Q: The target is the C-terminal domain of SAGA complex subunit SGF29 from Saccharomyces cerevisiae.

Target sequence: PNAPILVGSEVAYKPRRGSADGEWIQCEVLKVVADGTRFEVRDPEPDELGNSGKVYKCNRKELLLIPPGFPTKNYPPGTKVLARYPETTTFYPAIVIGTKRDGTCRLRFDGEEEVDKETEVTRRLVLPSPTALAN

Starting antibody Fv, numbered sequentially along each chain: VH: EVQLVQSGAEVKKPGSSVKVSCKASGGTFIVKYISWVRQAPGQGLEWMGGINMTSGTANYAQKFQGRVTITADESTSTAYMELSSLRSEDTAVYYCARPDQHNLGFLSWGQGTLVTVSS VL: NFMLTQPHSVSESPGKTVTISCTRSSGKIILFSVYWYQQRPGSAPTTVIYRSDERPSGVPDRFSGSIDSSSNSASLTISGLKTEDEADYYCQSYNPFKRVSVFGGGTKLTVL

Predicted structure:
Amino acid sequence: PNAPILVGSEVAYKPRRGSADGEWIQCEVLKVVADGTRFEVRDPEPDELGNSGKVYKCNRKELLLIPPGFPTKNYPPGTKVLARYPETTTFYPAIVIGTKRDGTCRLRFDGEEEVDKETEVTRRLVLPSPTALAN
Amino acid sequence: EVQLVQSGAEVKKPGSSVKVSCKASGGTFIVKYISWVRQAPGQGLEWMGGINMTSGTANYAQKFQGRVTITADESTSTAYMELSSLRSEDTAVYYCARPDQHNLGFLSWGQGTLVTVSS
Amino acid sequence: NFMLTQPHSVSESPGKTVTISCTRSSGKIILFSVYWYQQRPGSAPTTVIYRSDERPSGVPDRFSGSIDSSSNSASLTISGLKTEDEADYYCQSYNPFKRVSVFGGGTKLTVL
């Protein structure tokens, strides 16, 4: 659960500090400094000219590790998570409704207006919410 | 530098169809999404739809459902927008745009293609 | 679906500051990023703000974007106005959950 974030790690990065309802974008770690307390992450999205994406300097609480493997522990129903929405590379707040036998999470995203709509997201792309971890 | 290059201006009669192309070129990355936006003379920007270049899955604004078809050729990095049953109200500049993969807002735009519908 | 409402026009003198609002009709604006586009007469749009408050590399830092959850609106602020800032400005937001992208009606900025 506290696996180190290393150079090359995939992470969800919070681009605006302090926003509880903000979007977390998928980035790659370029540097780890200050004994693992400071990071530089690159947005893989090329800029408007097609050049390398923006590099953000940040600390550990602005990052969530996207595990390289297949996590084995399921989230109980009602768990608050951050999950990557299909066809995007952005993590949004959601609540776990259940888990399928293959580990796929059935989620309800915050802001979903359609009644009873669930979205399925592969377990690897469903991360613990920082708010839930703080509790 | 990635550029979105669109096909040239077209003049069409009512009732016909138009197909506008948008080729992504000049960069080292693969463009994954293309969106289409139009602008009638003196009017604002209007989203028409978009396509995932890899899967070929398109989505459309409700207003254009049934009249617009968006397709892609991943091997040439080219997207196409075809609008059928043209009316004079379809006279507009049609733009393609490259969405930000994170949030699907637009990072870069094609030069635009004027489509004029007149008898 | 939601709408994004912008003032039809704004004007201000060179050197001054203008703010263009973009108000979302339903759903929370803070859940999804807002983009801002500049369109000079006769030209294709160009992106001046992405992800609500970030600038592309070639856009001057006098352009800034913000979100206000209490008014459910986004704002584009341009300080130190120059005559070349005279253009139409559009906000845009995408809701991936409904697969809908919406533009504001546009704001004509006149620099007098």

A: All structures and outcomes here are computed predictions, not measurements, and real binding may differ.

Q: Predict how the light-chain replacements L:Arg51→Lys + L:Ser52→Tyr affect target engagement.

A: Probably no change in engagement. In CDR-L2, lysine keeps arginine's salt bridge to target Asp43 and trades a hydrogen bond to target Tyr56 for packing against target Ile25. The new tyrosine rests against target Arg16. These exchanges seem to balance, and the starting design stays.

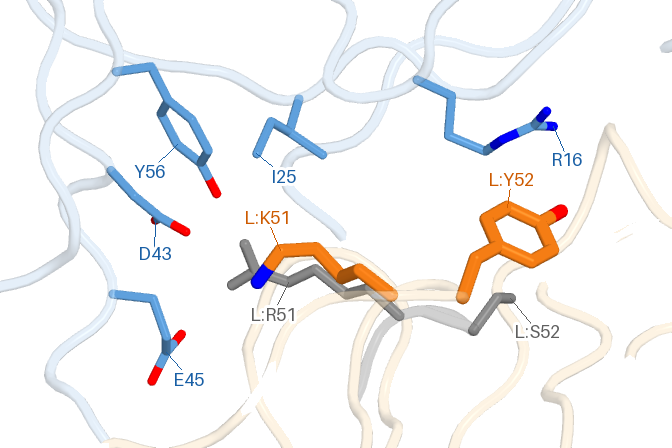
L:Arg51→Lys + L:Ser52→Tyr, with old side chains gray, new ones orange, and target Arg16, Ile25, Asp43 and Tyr56 blue. These views use one predicted model apiece and draw its polar contacts as dashes; the text counts only contacts that most of the models share.

Q: With H:Ser108→Asn + L:Phe32→Lys, on the heavy and light chains respectively, is binding tightened or loosened?

A: Slightly loosened, by the look of the prediction. In CDR-H3, asparagine turns a glancing contact with target Glu48 into a hydrogen bond to its backbone. In CDR-L1, lysine still meets target Tyr92 and also reaches Glu23. Losing the aromatic ring may outweigh these gains, though neither replacement is tested alone.

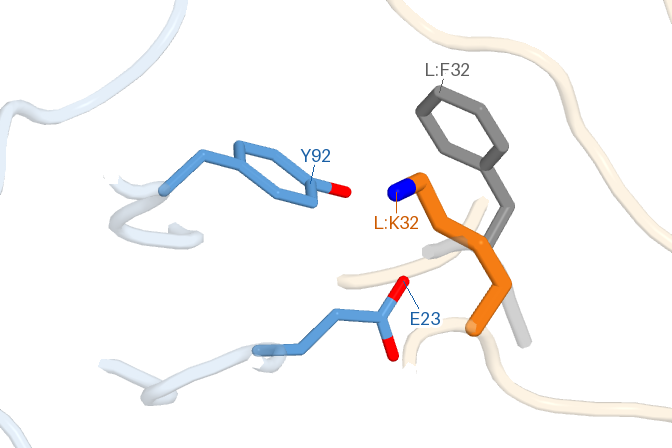
L:Phe32→Lys beside target Glu23 and Tyr92.

Q: Does H:Tyr33→His + H:Gln101→Lys give the target a stronger partner than the best design so far?

A: No, an equivalent one is predicted. Histidine in CDR-H1 loses tyrosine's hydrogen bond to the target's Glu87 backbone. Lysine in CDR-H3 gives up glutamine's bonds to target Glu45 and Thr89 and simply leans on Thr89. New contacts elsewhere, including H:Thr28 bonding to the backbone of target Gly50, may compensate.

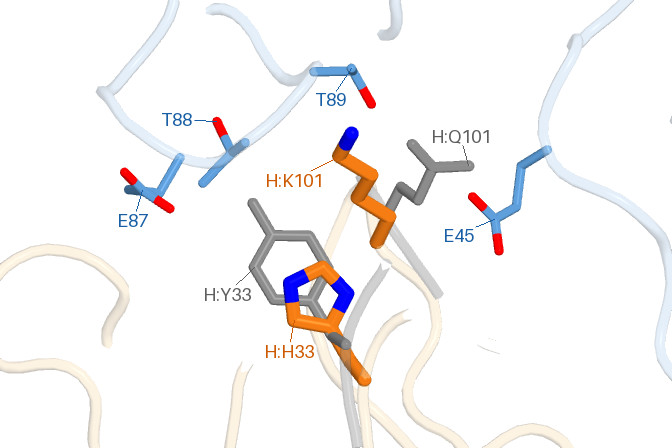
H:Tyr33→His + H:Gln101→Lys with target Glu45, Glu87 and Thr89.

Q: Would H:Leu104→Phe hurt how this binder sticks to the target?

A: No, it is actually predicted to help. Leucine at this CDR-H3 position has no lasting target contact, whereas the larger ring reaches target Thr88. Its neighbours adjust too: H:Asp100 loses an unfavorable charge encounter with target Glu45, and the H:Gln101 side chain switches its hydrogen bond from target Glu45 to the Glu87 backbone. The benefit may come from the packing or the resettled loop. This becomes the best design so far.

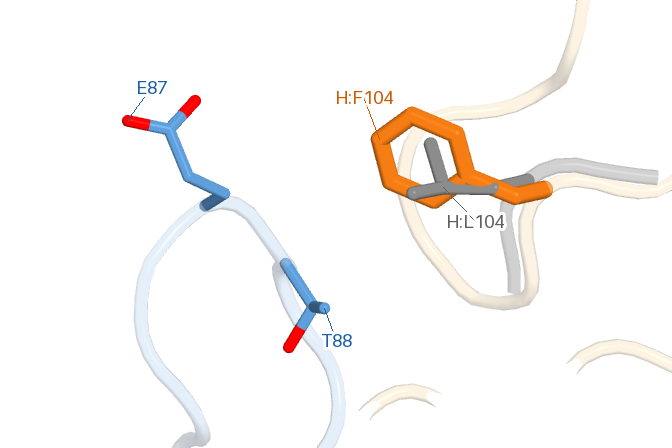
H:Leu104→Phe beside target Glu87 and Thr88.

Q: Summarise the binding consequence of H:Asn52→Tyr + L:Leu31→His.

A: Reduced binding is expected. Asparagine in CDR-H2 hydrogen-bonds to target Glu87, while tyrosine finds no stable partner, and H:Tyr33 loses its bonds to that glutamate too. In CDR-L1, both leucine and histidine only graze the target. The loss around Glu87 is a plausible cause, though the pair leaves that unsettled.

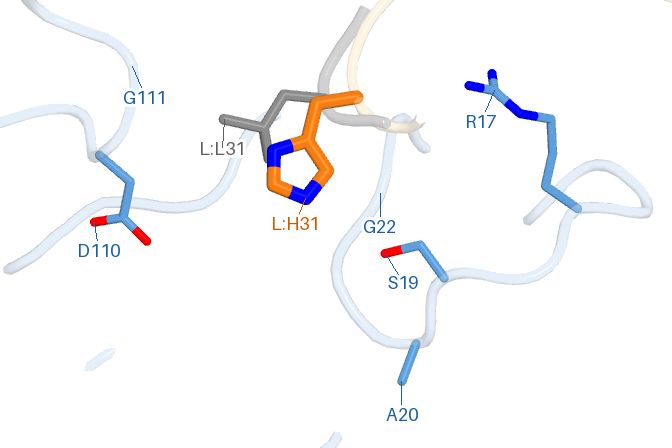
L:Leu31→His near target Arg17, Ser19, Gly22 and Asp110.

Q: Predict the consequence of H:Ser108→Tyr for target engagement.

A: Probably no change. Where serine hardly reaches target Glu48, tyrosine lies against it and hydrogen-bonds to the target backbone at Asp47 and Gly50. However, H:Arg98 loses its own bond to Asp47, and H:Phe29 leaves Gly50. The tyrosine seems to take over existing contacts, and it is not kept.

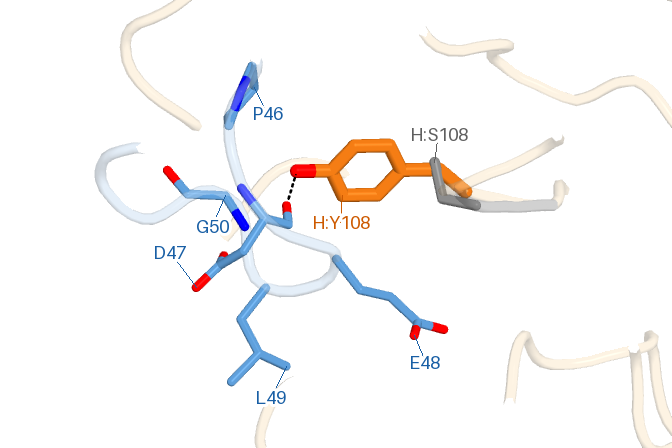
H:Ser108→Tyr along the target loop from Pro46 to Gly50.

Q: With L:Ile30→Gly + L:Ser52→Asn, is binding tightened or loosened?

A: Slightly tightened, according to the prediction. Glycine in CDR-L1 gives up isoleucine's packing and backbone hydrogen bond with target Asp21. Asparagine, like serine, only skims target Gly18 and Ser19, and H:Phe104 comes off target Thr88. The contacts do not explain the gain. Both replacements join H:Phe104 in the best design so far.

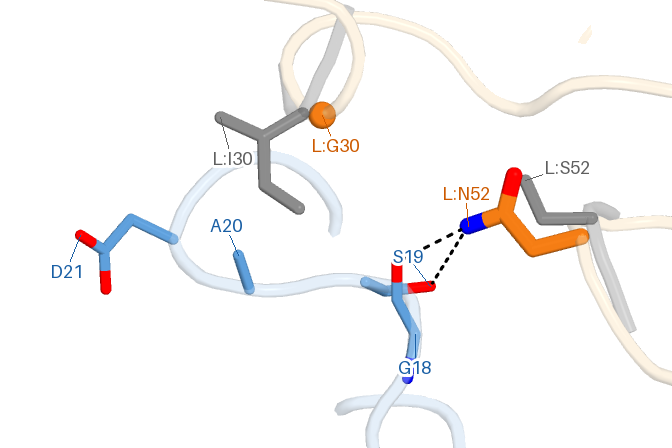
L:Ile30→Gly + L:Ser52→Asn with target Gly18, Ser19, Ala20 and Asp21.

Q: Does H:Asn52→Tyr + H:His102→Phe give the target a stronger partner?

A: No, a far weaker one is predicted. This time H:Tyr52 does bond to target Glu87, although H:Tyr33 again lets go of it. In CDR-H3, histidine sits against target Ile25 while its ring hydrogen-bonds to Asp43 and Thr89. Phenylalanine packs broadly there but has no ring nitrogens to make those bonds, which may account for much of the loss.

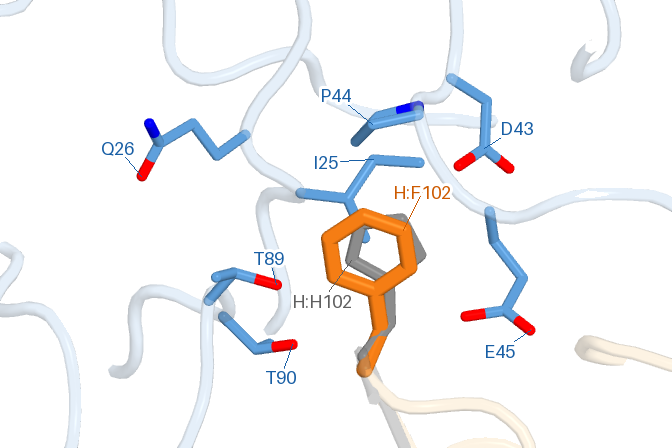
H:His102→Phe among target Ile25, Asp43, Thr89 and Thr90.

Q: Would H:Arg98→Val + H:Asp100→Thr hurt the binder's hold?

A: Yes, it's predicted to hurt. Arginine in CDR-H3 forms a salt bridge with target Glu45 and a hydrogen bond to the Asp47 backbone, and the short, nonpolar valine makes neither. Threonine hydrogen-bonds to Glu45 where aspartate only packed, but that apparently cannot make up for removing a positive charge beside this acidic loop.

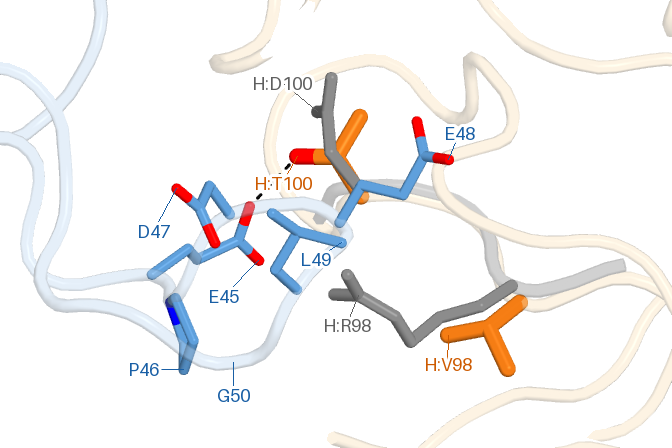
H:Arg98→Val + H:Asp100→Thr along the target loop from Glu45 to Gly50.

Q: Summarise what H:Tyr33→Glu + L:Pro56→Ser does to binding.

A: Greatly reduced binding is predicted. Glutamate loses tyrosine's hydrogen bonds to target Glu87, which carries the same charge. Serine in CDR-L2 rests on target Glu48 much as proline does. Elsewhere, the salt bridge from H:Arg98 to target Glu45 disappears, so some of the damage may be indirect.

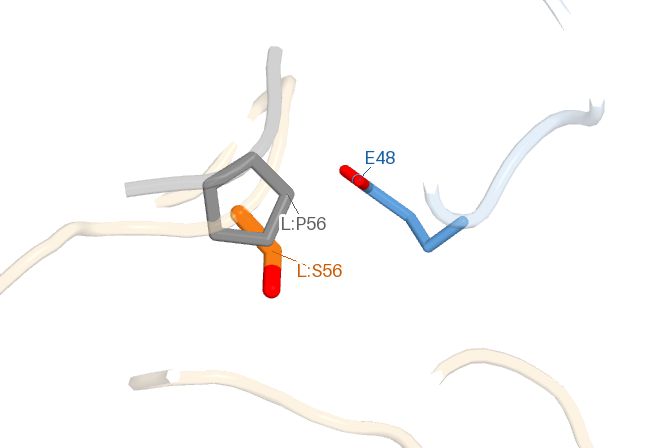
L:Pro56→Ser beside target Glu48.

Q: Predict the effect of H:Tyr33→Glu + L:Ser57→Lys on engagement.

A: Probably no change in engagement. Glutamate again loses contact with target Glu87. Lysine in CDR-L2 exchanges serine's hydrogen bonds to target Glu48 for packing there and a salt bridge to target Asp47. Either that bridge offsets a cost, or H:Glu33 costs little to begin with. Neither replacement is carried forward.

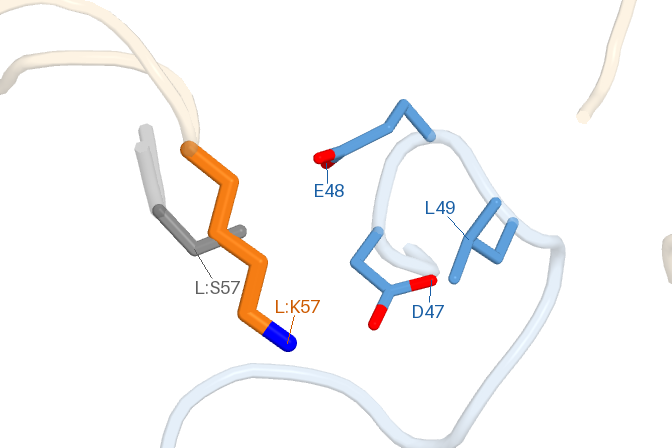
L:Ser57→Lys with target Asp47, Glu48 and Leu49.

Q: Does L:Asp53→Glu + L:Glu54→Asp tighten or loosen binding?

A: It loosens it, as modelled. Both CDR-L2 charges are preserved, but their reach changes. The longer L:Glu53 loses the salt bridge to target Arg16. The shorter L:Asp54 keeps the bridge to target Lys54 but loses the hydrogen bond and packing with target Tyr56. Side-chain length appears to matter here.

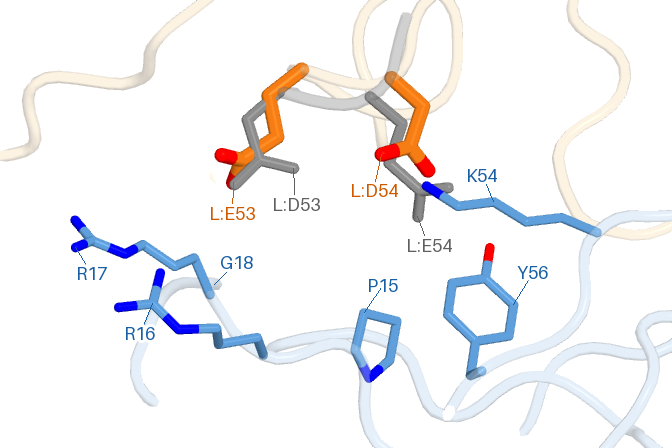
L:Asp53→Glu + L:Glu54→Asp with target Arg16, Arg17, Lys54 and Tyr56.

Q: Does L:Phe32→His make a stronger partner than the best design so far?

A: No, a weaker one is expected. Phenylalanine lies against target Tyr92, whereas the smaller, more polar histidine scarcely reaches it. In CDR-L3, L:Lys98 also loses its salt bridge to target Glu113. As a lone replacement, this suggests that a six-membered aromatic ring suits the position better.

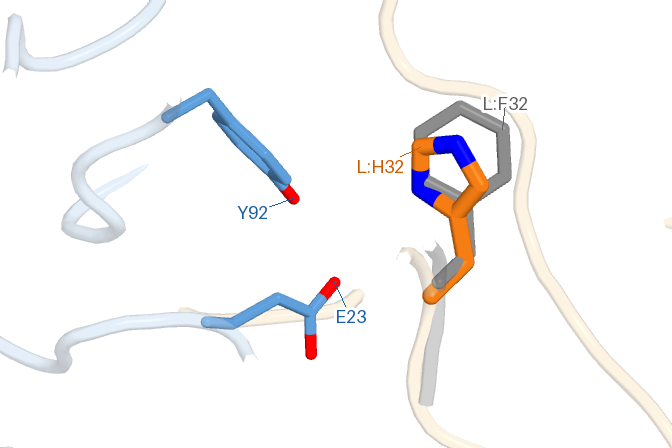
L:Phe32→His beside target Glu23 and Tyr92.

Q: Would H:His102→Thr + L:Asn52→Ser hurt how the binder sticks?

A: Yes, it's predicted to hurt badly. Threonine retains the contact with target Ile25 and the backbone bond to Thr90, but not histidine's hydrogen bonds to Asp43 and Thr89. Restoring L:Ser52 removes only faint contacts with target Gly18 and Ser19, so the histidine is the likelier cause.

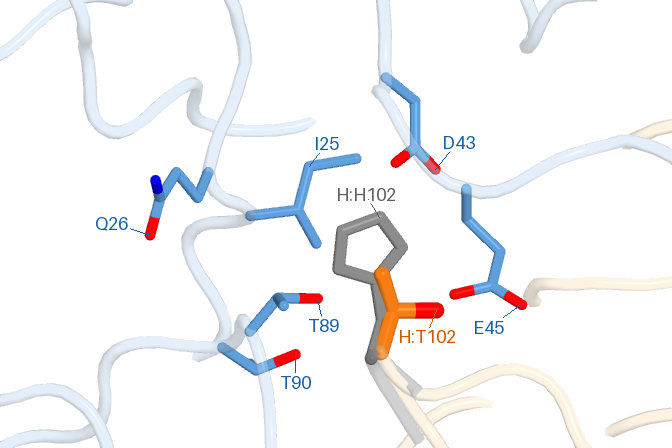
H:His102→Thr among target Ile25, Asp43, Thr89 and Thr90.

Q: Summarise the binding consequence of L:Pro96→Phe.

A: Reduced binding is predicted. Phenylalanine meets the same target residues as proline, Tyr85 and Tyr92. Meanwhile, L:Phe32 comes off target Tyr92 and L:Phe97 loses its backbone bond to target Lys117. The compact, rigid proline may shape CDR-L3 while leaving room for its neighbours.

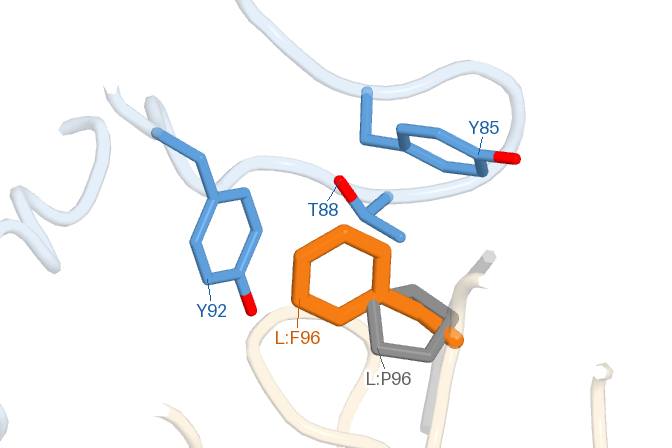
L:Pro96→Phe with target Tyr85, Thr88 and Tyr92.

Q: Predict how L:Asp53→Thr + L:Glu54→Lys affects engagement.

A: Probably slightly weaker engagement. Threonine trades the salt bridge with target Arg16 for packing against Ser19. Lysine reverses glutamate's charge and loses target Lys54 and Tyr56. Acidic side chains seem to suit this basic patch, though the contacts don't explain why removing them costs less than changing their lengths.

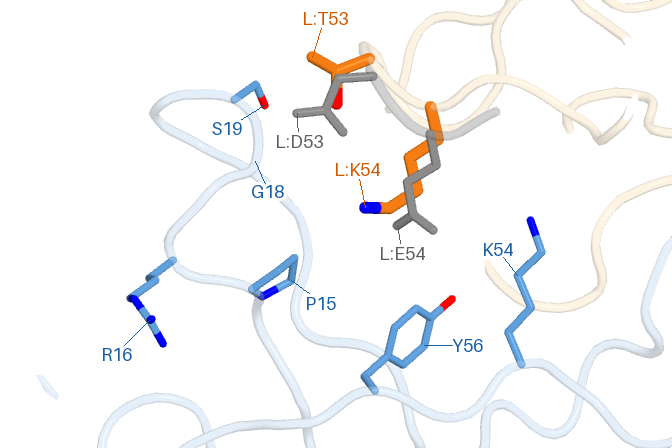
L:Asp53→Thr + L:Glu54→Lys with target Arg16, Ser19, Lys54 and Tyr56.

Q: With H:His102→Tyr + H:Leu107→Ala, is binding tightened or loosened?

A: Greatly loosened, going by the prediction. Tyrosine still hydrogen-bonds to target Asp43 and adds a bond to the Glu45 backbone, but it only presses against Thr89, to which histidine bonds. Alanine, also in CDR-H3, loses leucine's contact with target Glu48. Both losses could contribute.

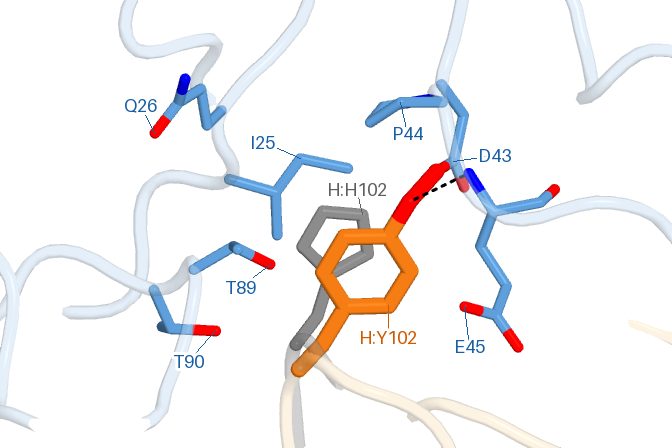
H:His102→Tyr among target Ile25, Asp43, Glu45 and Thr89.

Q: Does H:His102→Trp + L:Pro56→Arg give the target a stronger partner?

A: No, a much weaker one is expected. Tryptophan preserves the hydrogen bond to target Asp43 but loses Thr89, while arginine adds a salt bridge to target Glu48 where proline only packed. Every replacement of H:His102 so far loses the bonds to Thr89 and fares far worse. That points to histidine's bridging role, although each comes with a second change.

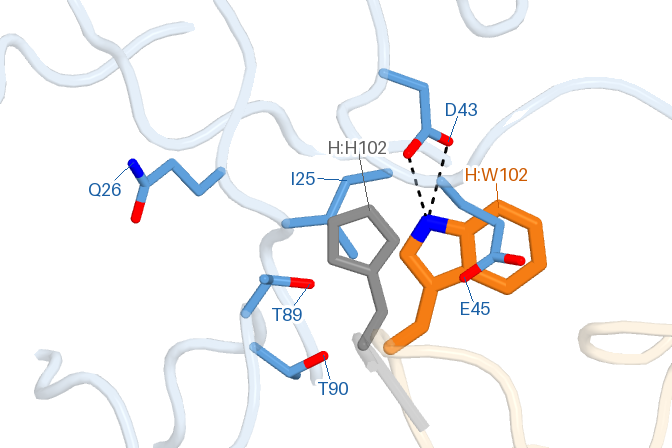
H:His102→Trp among target Ile25, Asp43, Glu45 and Thr89.

Q: Would H:Tyr33→Phe + L:Phe32→Tyr hurt the binder's hold on the target?

A: No, it is expected to help slightly. Without the hydroxyl, H:Phe33 loses the hydrogen bonds to target Glu87, while L:Tyr32 keeps the ring contact with target Tyr92. Nearby, L:Leu31 gains packing with target Asp21, and L:Phe97 with target Tyr92. That packing may explain the small gain, but neither replacement can be credited alone. Both are kept.

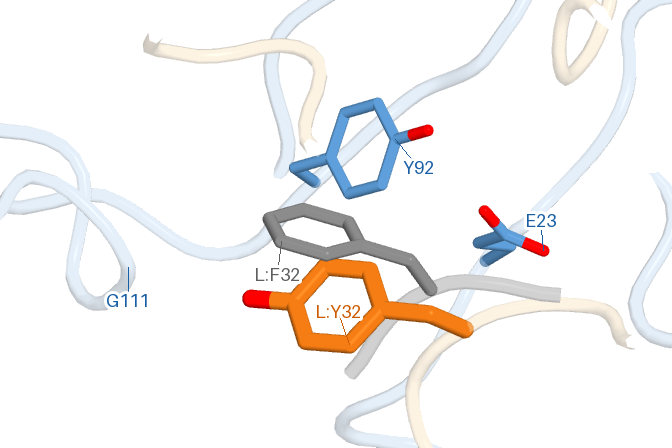
L:Phe32→Tyr with target Glu23, Tyr92 and Gly111.

Q: Which design is best overall?

A: The one carrying H:Tyr33→Phe + H:Leu104→Phe + L:Ile30→Gly + L:Phe32→Tyr + L:Ser52→Asn. It is predicted to bind far better than the starting design, and its interface is modelled with confidence.

Final sequence: VH: EVQLVQSGAEVKKPGSSVKVSCKASGGTFIVKFISWVRQAPGQGLEWMGGINMTSGTANYAQKFQGRVTITADESTSTAYMELSSLRSEDTAVYYCARPDQHNFGFLSWGQGTLVTVSS VL: NFMLTQPHSVSESPGKTVTISCTRSSGKIGLYSVYWYQQRPGSAPTTVIYRNDERPSGVPDRFSGSIDSSSNSASLTISGLKTEDEADYYCQSYNPFKRVSVFGGGTKLTVL

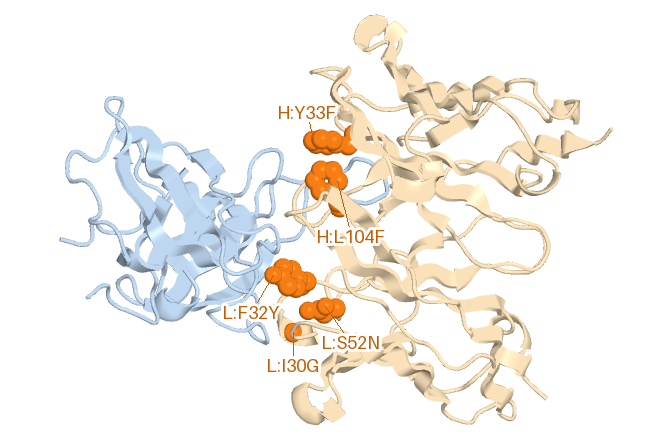
The final complex, with the target pale blue, the binder pale orange and side chains that differ from the start as orange spheres.

Q: What does this target want from a binder?

A: Above all, the predictions favor keeping H:His102, whose compact polar ring links target Asp43 and Thr89. They also favor complementary charges: H:Arg98 against target Glu45, arginine or lysine at L:51 against target Asp43, and L:Glu54 with enough reach for target Lys54 and Tyr56.

Around target Tyr92, they favor phenylalanine or tyrosine at L:32 and a compact L:Pro96, alongside the broadly packed L:Phe97, which no trial varies. Phenylalanine at H:104 is the only gain isolated to one replacement, although its direct contact does not persist. Hydrogen bonds from H:33 appear dispensable.

The predictions argue against replacing H:His102, removing the charge at H:98, swapping the lengths of the acids at L:53 and L:54, enlarging L:Pro96, or putting histidine or lysine at L:32. Much of this rests on paired replacements. Extra contacts that displace existing ones, as with H:Tyr108, need not improve predicted binding.